# Shaping a nanobody against a Eubacteriales N-acetyltransferase

An isoleucine sits in a surface loop, a greasy side chain followed directly by two acidic ones. It marks the site we are examining on our target, an N-acetyltransferase from Eubacteriales.

Target sequence: MKDIIYKNVPIITKRLCIKKITADELILIREETKYEEFYKMTCRPIFKMDKNELEEFYKNMIQKENTVIFSITRIEDGALIGKVSFNDYNPRNNSMELGYYIIPRYRKNGYMSEALTNLFNVLFGIIRINKIYAQTASFNAQSIGLLKKMNFKKDAILRDHHELDGKLYDEYIFSVLYKEWECFKS

Starting nanobody (VHH): QVQLQESGGGLVQPGGSLRLSCAASGYTSGGYMDNWVRQAPGEGREWVSGINSKSGKTYYADSVKGRFTIARDNVKNTLYLLMDSLKSDDTAVYYCARAVASPTSTVGILYWGQGTQVTVSS

Folding the sequences together gives this model.
Amino acid sequence: MKDIIYKNVPIITKRLCIKKITADELILIREETKYEEFYKMTCRPIFKMDKNELEEFYKNMIQKENTVIFSITRIEDGALIGKVSFNDYNPRNNSMELGYYIIPRYRKNGYMSEALTNLFNVLFGIIRINKIYAQTASFNAQSIGLLKKMNFKKDAILRDHHELDGKLYDEYIFSVLYKEWECFKS
Amino acid sequence: QVQLQESGGGLVQPGGSLRLSCAASGYTSGGYMDNWVRQAPGEGREWVSGINSKSGKTYYADSVKGRFTIARDNVKNTLYLLMDSLKSDDTAVYYCARAVASPTSTVGILYWGQGTQVTVSS
């Protein structure tokens, strides 16, 4: 599965080059990310890691059999914009979970929607997966807005699933199906 | 129109070195990204390395980092890949590719060379 997906890189969009991420790029993105941002981005435990532990963690993440991770770079100047991952490939259901991150100074330029549009042309159009889904906290208006812009539908609400500052929030599951993508790709 | 032509491939023993070249013809305005991509027999393409024409920023796949060096000669419009400490699993056809942003299209432009064979065998 992941070797077949990676056959399609580099993927070139209007402004972006999308390729297999490197451990160095993950480290750079980590350095651009404030600690409080991590608490908003994930409902999972956050473990402190020293430099060596972090490097090994990212190398292992890149090597996961059921996961593909792309770096998003701007063609004009080579700037690292962010990343997109497709995780937890389920070969029975032919489905993957979407994760993404855009470095704050590059937000609100349409980069992530441009990247996802072109990645979906590969995953749905070439690989023919059935479903892409994503989880996000109910307070994450930016992520919810992007998923709606990409024509995701809200499939589920996980009540009190995300702790932030001693308060519990709902987590949303959004999905887009092959049949839906096929209707909206033009 | 950009045309790309690779050279410098060959047969080399494990631990050896090679330098690949990619001559580009034609003009590309603005920033672009030059890349090396390889394909082993019966396998998919693997992105190897990239360099941005404006910033000079370089990128390496984890599989080649520390062993390969990408460089550009802007005067000669030539891309290089210096490969050191070669292993048998570096055996592949190596392509150069130029990624150019498109101000008038929803898709960028990717020019490909024809490839050069690198074989690492004892």
């Amino acid at each position: 599965m992941k070797d077949i997906i990676y056959k399609n890189v580099p993927i070139i969009t209007k402004r972006l080059c999308i390729k297999k991420i490197t451990a160095d790029e993950l480290i750079l993105i980590r350095e651009e990310t404030k600690y409080e941002e991590f608490y908003k981005m994930t409902c999972r435990p956050i473990f402190k890691m020293d430099k060596n532990e972090l490097e090994e963690f990212y190398k292992n993440m890149i090597q996961k059999e059921n996961t593909v991770i792309f770096s998003i770079t701007r063609i004009e100047d080579g700037a690292l914009i962010g990343k997109v991952s497709f995780n937890d490939y389920n070969p029975r259901n032919n489905s993957m979970e979407l994760g993404y991150y855009i470095i704050p100074r590059y937000r609100k330029n349409g980069y992530m929607s441009e990247a996802l549009t072109n990645l979906f042309n590969v995953l749905f159009g070439i690989i023919r997966i059935n479903k892409i889904y994503a989880q996000t906290a109910s307070f994450n208006a930016q992520s919810i807005g992007l998923l709606k812009k990409m024509n995701f539908k809200k499939d589920a609400i996980l009540r009190d699933h995300h702790e932030l500052d001693g308060k519990l929030y709902d987590e949303y599951i959004f999905s887009v199906l092959y049949k839906e993508w096929e209707c909206f790709k033009s | 129109q950009v045309q790309l032509q690779e050279s410098g491939g060959g047969l080399v023993q494990p631990g050896g070195s090679l330098r690949l070249s990619c001559a580009a013809s034609g003009y590309t305005s603005g920033g672009y990204m030059d890349n090396w991509v390889r394909q082993a027999p019966g396998e998919g393409r693997e992105w190897v390395s990239g360099i941005n024409s404006k910033s000079g920023k370089t990128y390496y796949a984890d599989s080649v980092k520390g062993r390969f060096t990408i460089a550009r000669d802007n005067v000669k419009n030539t891309l290089y890949l210096l490969m050191d400490s070669l292993k048998s699993d570096d055996t592949a056809v190596y392509y150069c590719a130029r990624a150019v942003a498109s101000p008038t299209s929803t898709v960028g432009i990717l020019y490909w060379g024809q490839g050069t064979q690198v074989t690492v065998s004892s």

All structures and binding effects here are computed predictions, not measurements. Numbering runs sequentially along each chain, making that isoleucine target Ile75. Every replacement is in the binder, whose three recognition loops are CDR1, CDR2 and CDR3. Each mutant is compared with the working design, the best so far.

## Val107→Gln

Val107, in CDR3, only grazes target Ile12, Thr13 and Lys14. If built, would a glutamine mutant bind better than the starting design?

Result: Most likely, yes, by prediction, and it becomes the working design. Gln107 hydrogen-bonds to target Asn118, suggesting that a longer, polar side chain finds a partner valine cannot use.

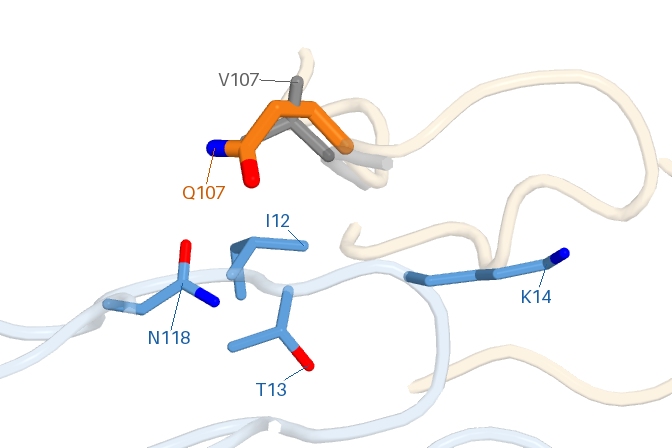
Val107→Gln near target Ile12, Thr13, Lys14 and Asn118, with the old side chain gray, the new one orange and target residues blue. These views use one predicted model apiece and draw its polar contacts as dashes; the text counts only contacts that most of the models share.

## Met33→Leu

Met33, in CDR1, lightly brushes target Thr73 and Ile75. If we swap in leucine, does the binder hold on any differently?

Result: Yes, its predicted hold weakens, so methionine stays. Leu33 rests against target Cys17, but its shorter, branched shape may fit this surface less well.

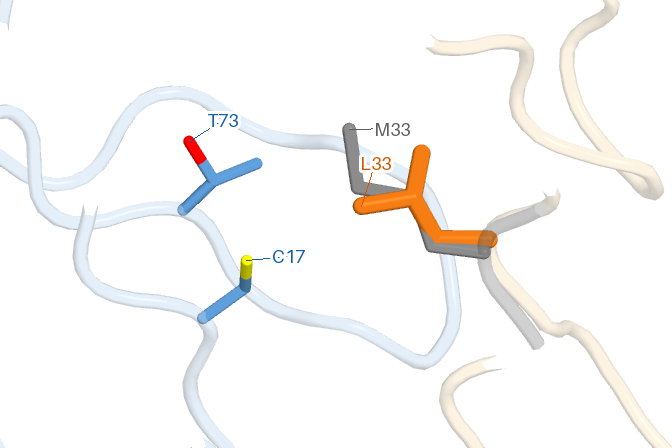
Met33→Leu beside target Cys17 and Thr73.

## Gly31→Asn

The backbone of Gly31, in CDR1, hydrogen-bonds to target Glu76. Is asparagine here deleterious to binding?

Result: Yes, severely so in the prediction, which yields no reliable pose. We keep glycine, which may permit a backbone shape or close approach that a side chain disrupts.

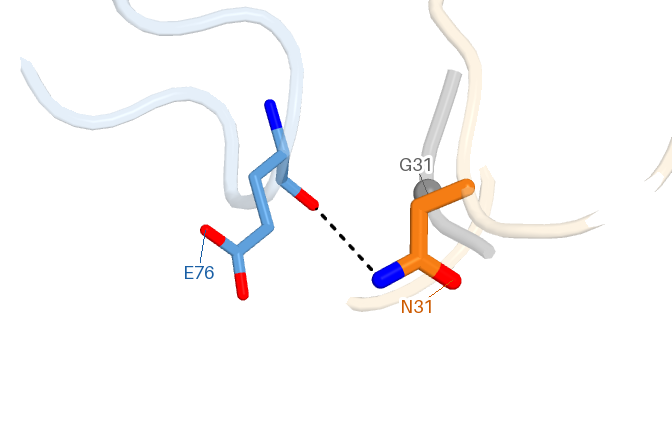
Gly31→Asn beside target Glu76.

## Ala99→Val

Ala99, in CDR3, lies against target Ile12. Would a valine mutant beat the working design?

Result: Probably not; it is predicted to fall far short, and alanine stays. No convincing complex emerges, perhaps because there is no room for two more methyl groups.

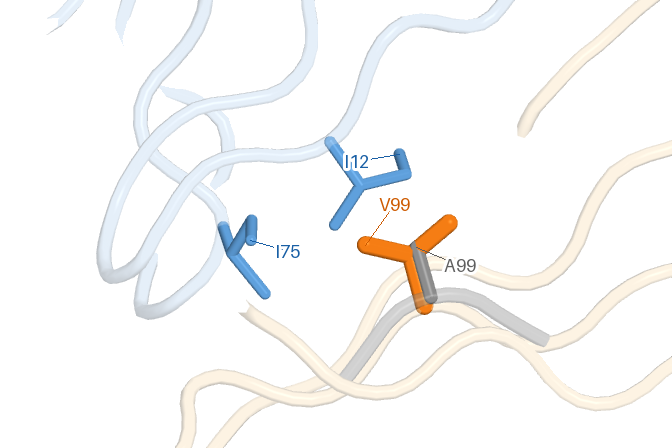
Ala99→Val with target Ile12 and Ile75.

## Asn52→Ser + Ser55→Lys

In CDR2, Asn52 hydrogen-bonds to the target's Ile75 backbone and leans on Asp77 and Gly78, while Ser55 bonds to the Asp77 backbone. Does replacing both change the binder's hold?

Result: Yes, it is predicted to hold better, and both replacements carry forward. Ser52 takes over the bond to Asp77, which Lys55 scarcely touches. Binder Met33 and Ala99 settle against target Ile75, and binder Tyr59 against target Thr73, although Gln107 loses its hydrogen bond. Closer seating may explain the gain, but we cannot credit either replacement alone.

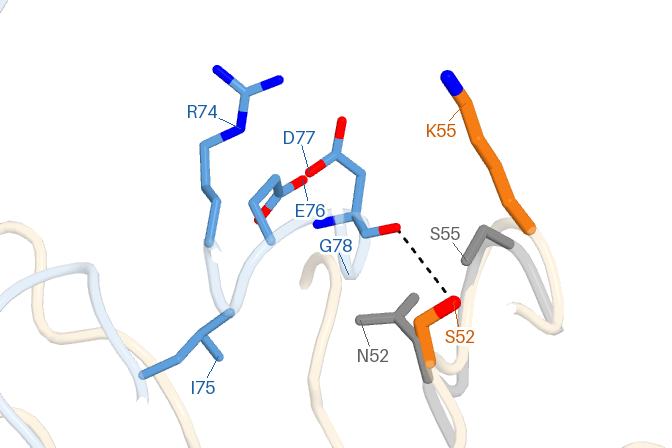
Asn52→Ser + Ser55→Lys along target Arg74 through Gly78.

## Gly108→Ala + Leu110→Val

In CDR3, Gly108 bonds backbone to backbone with target Thr13, and Leu110 rests on target Ile12. Is this pair of replacements deleterious?

Result: Yes, the predicted damage is large, with no dependable pose, and neither is kept. A new methyl group might disturb the backbone pairing, or valine might cover Ile12 poorly; this mutant cannot separate the two.

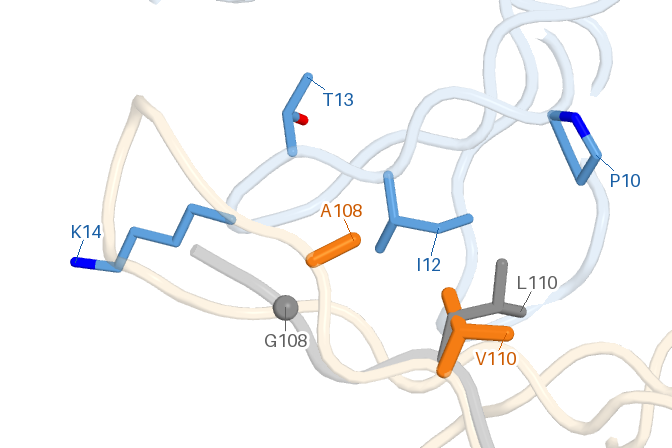
Gly108→Ala + Leu110→Val laid onto the working design's pose, near target Pro10, Ile12, Thr13 and Lys14.

## Ser52→His

Ser52 hydrogen-bonds to the backbone of target Asp77. Assuming we built the histidine mutant, would it outdo the working design?

Result: Probably not; its computed binding is far worse, so serine stays. His52 bonds to the target backbone at Ile75, Glu76 and Gly78 and presses on Asp77 and Gly78. Yet binder Met33 trades target Ile75 for Cys17, and Ala99 and Tyr59 lose their recently gained packing. The bulky ring seems to win hydrogen bonds at the expense of the surrounding fit.

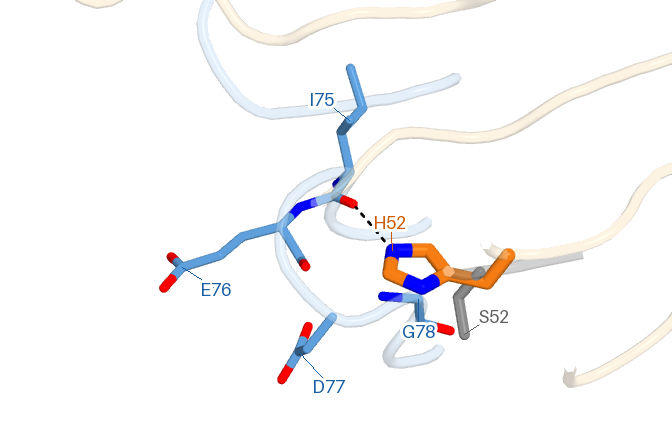
Ser52→His along target Ile75 through Gly78.

## Met33→Tyr + Gln107→Asn

Met33 now lies against target Ile75 and Gly78, while Gln107 only skims target Ile12, Thr13, Lys14 and Asn118. With tyrosine and asparagine swapped in, does the grip change?

Result: Yes, the predicted grip is far weaker, and we keep neither. With no trustworthy pose and two simultaneous changes, the cause remains open.

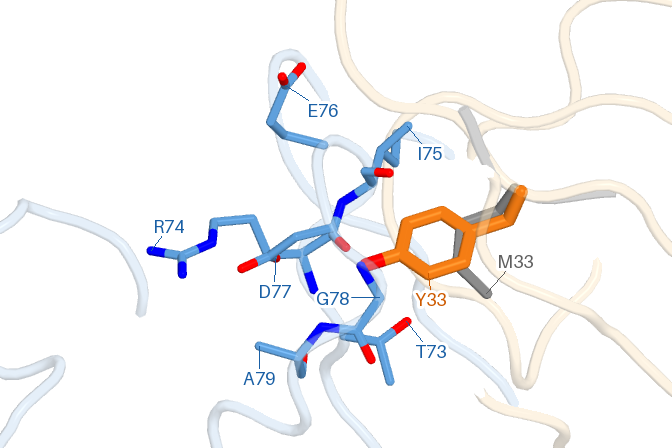
Met33→Tyr laid onto the working design's pose, along target Thr73 through Ala79.

## Met33→Thr

Again we start from Met33 resting on target Ile75 and Gly78. Is a small, polar threonine deleterious?

Result: Yes, strongly so by prediction, and methionine remains. Thr33 bonds to the Ile75 backbone, binder Ser52 and Lys54 pack against target Asp77 and Glu76 respectively, and Gln107 regains its bond. However, Gly31 loses its bond to Glu76. The added contacts apparently cannot repay that loss and the smaller nonpolar surface.

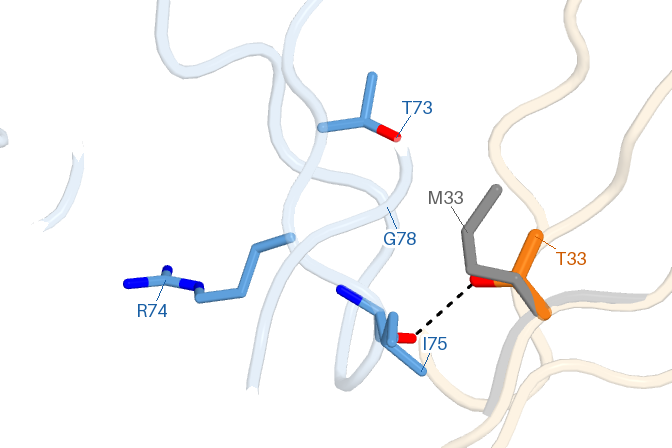
Met33→Thr with target Thr73, Arg74, Ile75 and Gly78.

## Pro103→Thr

Pro103, in CDR3, makes only glancing contact with target Lys14. Would a threonine mutant bind better than the working design?

Result: Most likely, yes; predicted binding improves, and Thr103 carries forward. It touches Lys14 just as lightly, so the contacts do not explain the gain. Possibly, removing proline's rigid ring lets the loop relax.

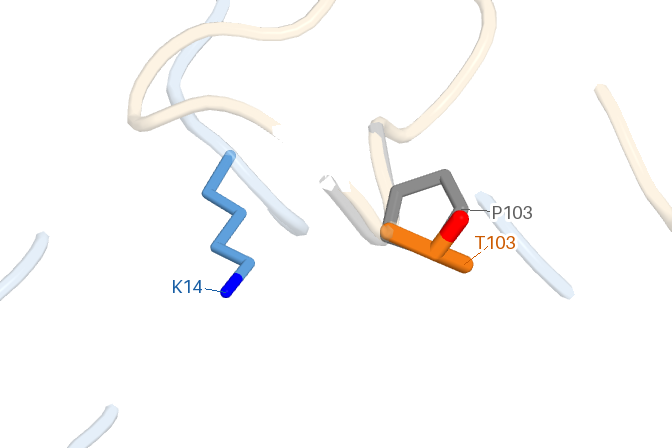
Pro103→Thr beside target Lys14.

## Met33→Phe

The flexible chain of Met33 still covers target Ile75 and Gly78. If we swap in phenylalanine, does the binder hold on differently?

Result: Yes, its modelled hold improves, and Phe33 joins the working design. The ring keeps both contacts and extends to target Cys17 and Thr73. A broad, nonpolar face probably covers this patch more fully than methionine, leucine or threonine can.

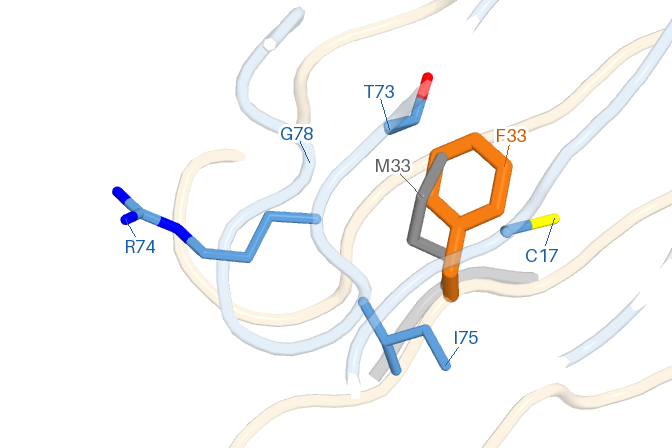
Met33→Phe with target Cys17, Thr73, Arg74, Ile75 and Gly78.

## Phe33→Gln

Phe33 spans target Cys17, Thr73, Ile75 and Gly78. Does glutamine harm binding?

Result: Yes, it is predicted to do great harm, leaving no credible pose, so phenylalanine stays. An amide is costly to remove from water, and this patch likely offers too little in return.

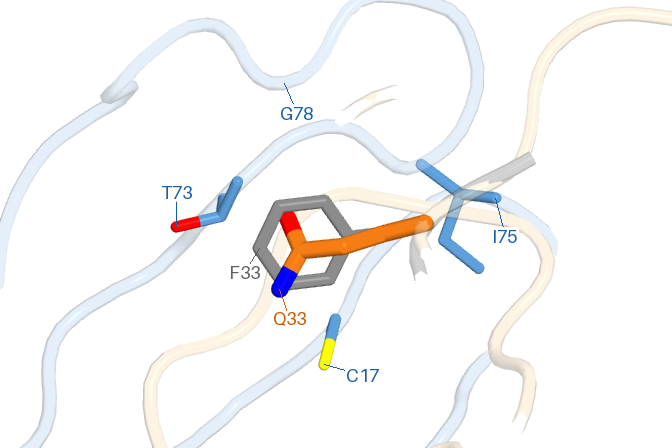
Phe33→Gln laid onto the working design's pose, near target Cys17, Thr73, Ile75 and Gly78.

## Leu110→Val

Leu110 sits against target Ile12. Would valine, this time as the only replacement, beat the working design?

Result: Probably not; it is expected to bind far worse, and leucine stays. Val110 still meets Ile12, so the contacts offer no clear explanation, though a shorter side chain may pack less snugly. This replacement could account for the earlier double mutant's loss, leaving the effect of Gly108→Ala unknown.

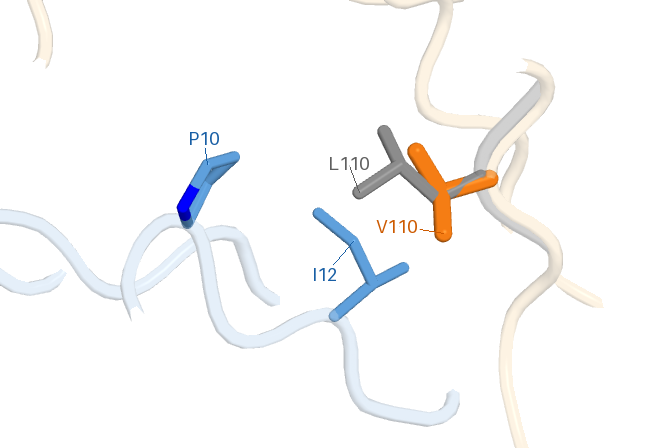
Leu110→Val with target Pro10 and Ile12.

## Gln107→Leu

In the current working design, Gln107 again hydrogen-bonds to target Asn118. Does leucine alter the binder's hold?

Result: Yes, the predicted hold loosens, so we keep glutamine. Leu107 leans on target Thr13, and binder Val37 meets target Pro10, but the hydrogen bond is gone. Glutamine now outranks both valine and leucine, which suggests that polar reach matters here.

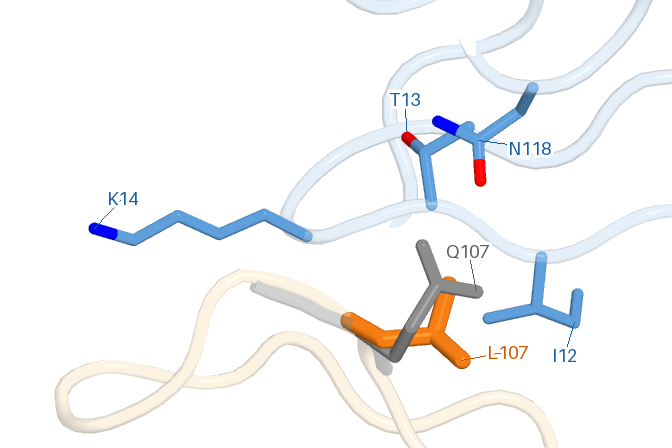
Gln107→Leu with target Ile12, Thr13, Lys14 and Asn118.

## Ser52→Arg + Leu110→Gly

Ser52 bonds to the backbone of target Asp77, and Leu110 covers target Ile12. Is enlarging one while removing the other's side chain deleterious?

Result: Yes, predicted binding drops sharply, without a reliable pose, and neither is kept. Crowding at position 52 and lost packing at 110 both fit the earlier single replacements, but we cannot apportion the effect.

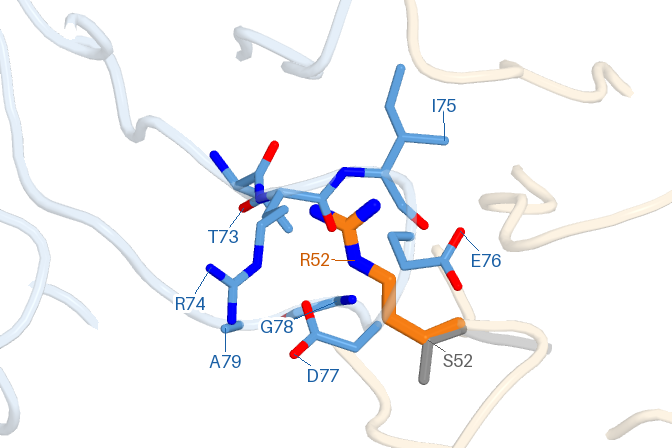
Ser52→Arg laid onto the working design's pose, along target Thr73 through Ala79.

## Gly30→Tyr

Gly30, in CDR1, just brushes target Glu76. If built, would a tyrosine mutant surpass the working design?

Result: Probably not; its predicted binding falls far short, and glycine stays. There is no dependable complex to inspect, but the loop may need glycine's flexibility or small size.

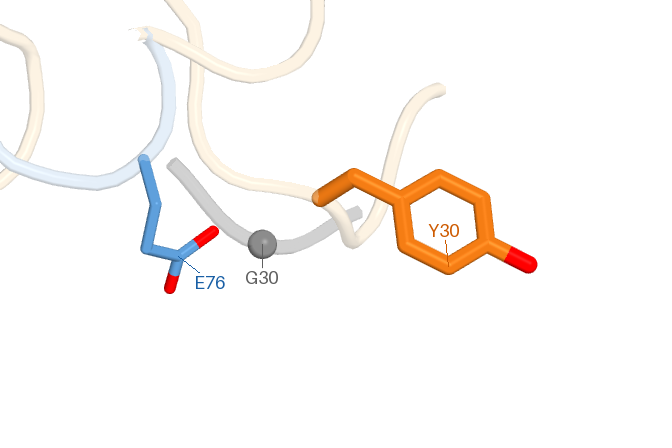
Gly30→Tyr beside target Glu76.

## The overall best design

The best design carries Met33→Phe + Asn52→Ser + Ser55→Lys + Pro103→Thr + Val107→Gln. It is predicted to bind far better than the start, with a confidently modelled interface.

Final sequence: QVQLQESGGGLVQPGGSLRLSCAASGYTSGGYFDNWVRQAPGEGREWVSGISSKKGKTYYADSVKGRFTIARDNVKNTLYLLMDSLKSDDTAVYYCARAVASTTSTQGILYWGQGTQVTVSS

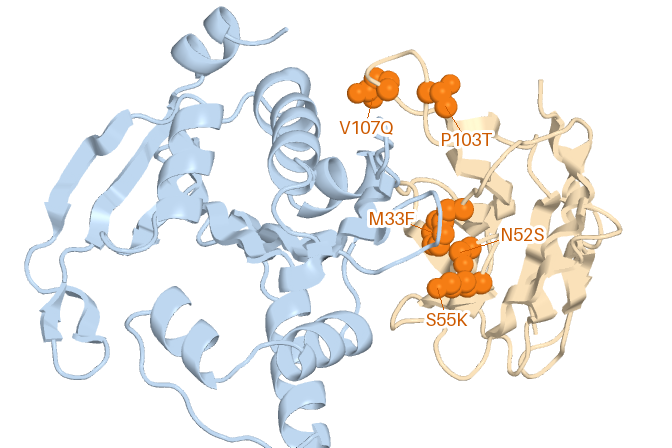
The whole final complex, with the target pale blue, the binder pale orange and side chains that differ from the start as orange spheres.

## What does this target want from a binder?

The predictions favor closely fitted nonpolar packing around two target isoleucines. At Ile75, that means phenylalanine at binder position 33, alongside the small Ala99 and Ala101. At Ile12, it means leucine at position 110.

Polar contacts surround this packing. Binder Gly31 and Lys54 engage target Glu76 through a backbone hydrogen bond and a salt bridge, while a small serine at 52, introduced together with Lys55, bonds to the Asp77 backbone. In CDR3, Ser102 and Gly108 pair with the target backbone at Lys14 and Thr13, glutamine at 107 reaches target Asn118, and threonine is preferred to proline at 103. Binder Trp47, Tyr59, Asp62 and Lys65 extend the interface, the last through a salt bridge to target Asp24, though no mutant tests them.

The predictions disfavor replacing the glycines at 30 and 31, adding bulk at 52 or 99, shortening Leu110, putting valine or leucine at 107, and putting leucine, threonine or glutamine at 33. They also caution against adding hydrogen bonds at the cost of neighboring packing.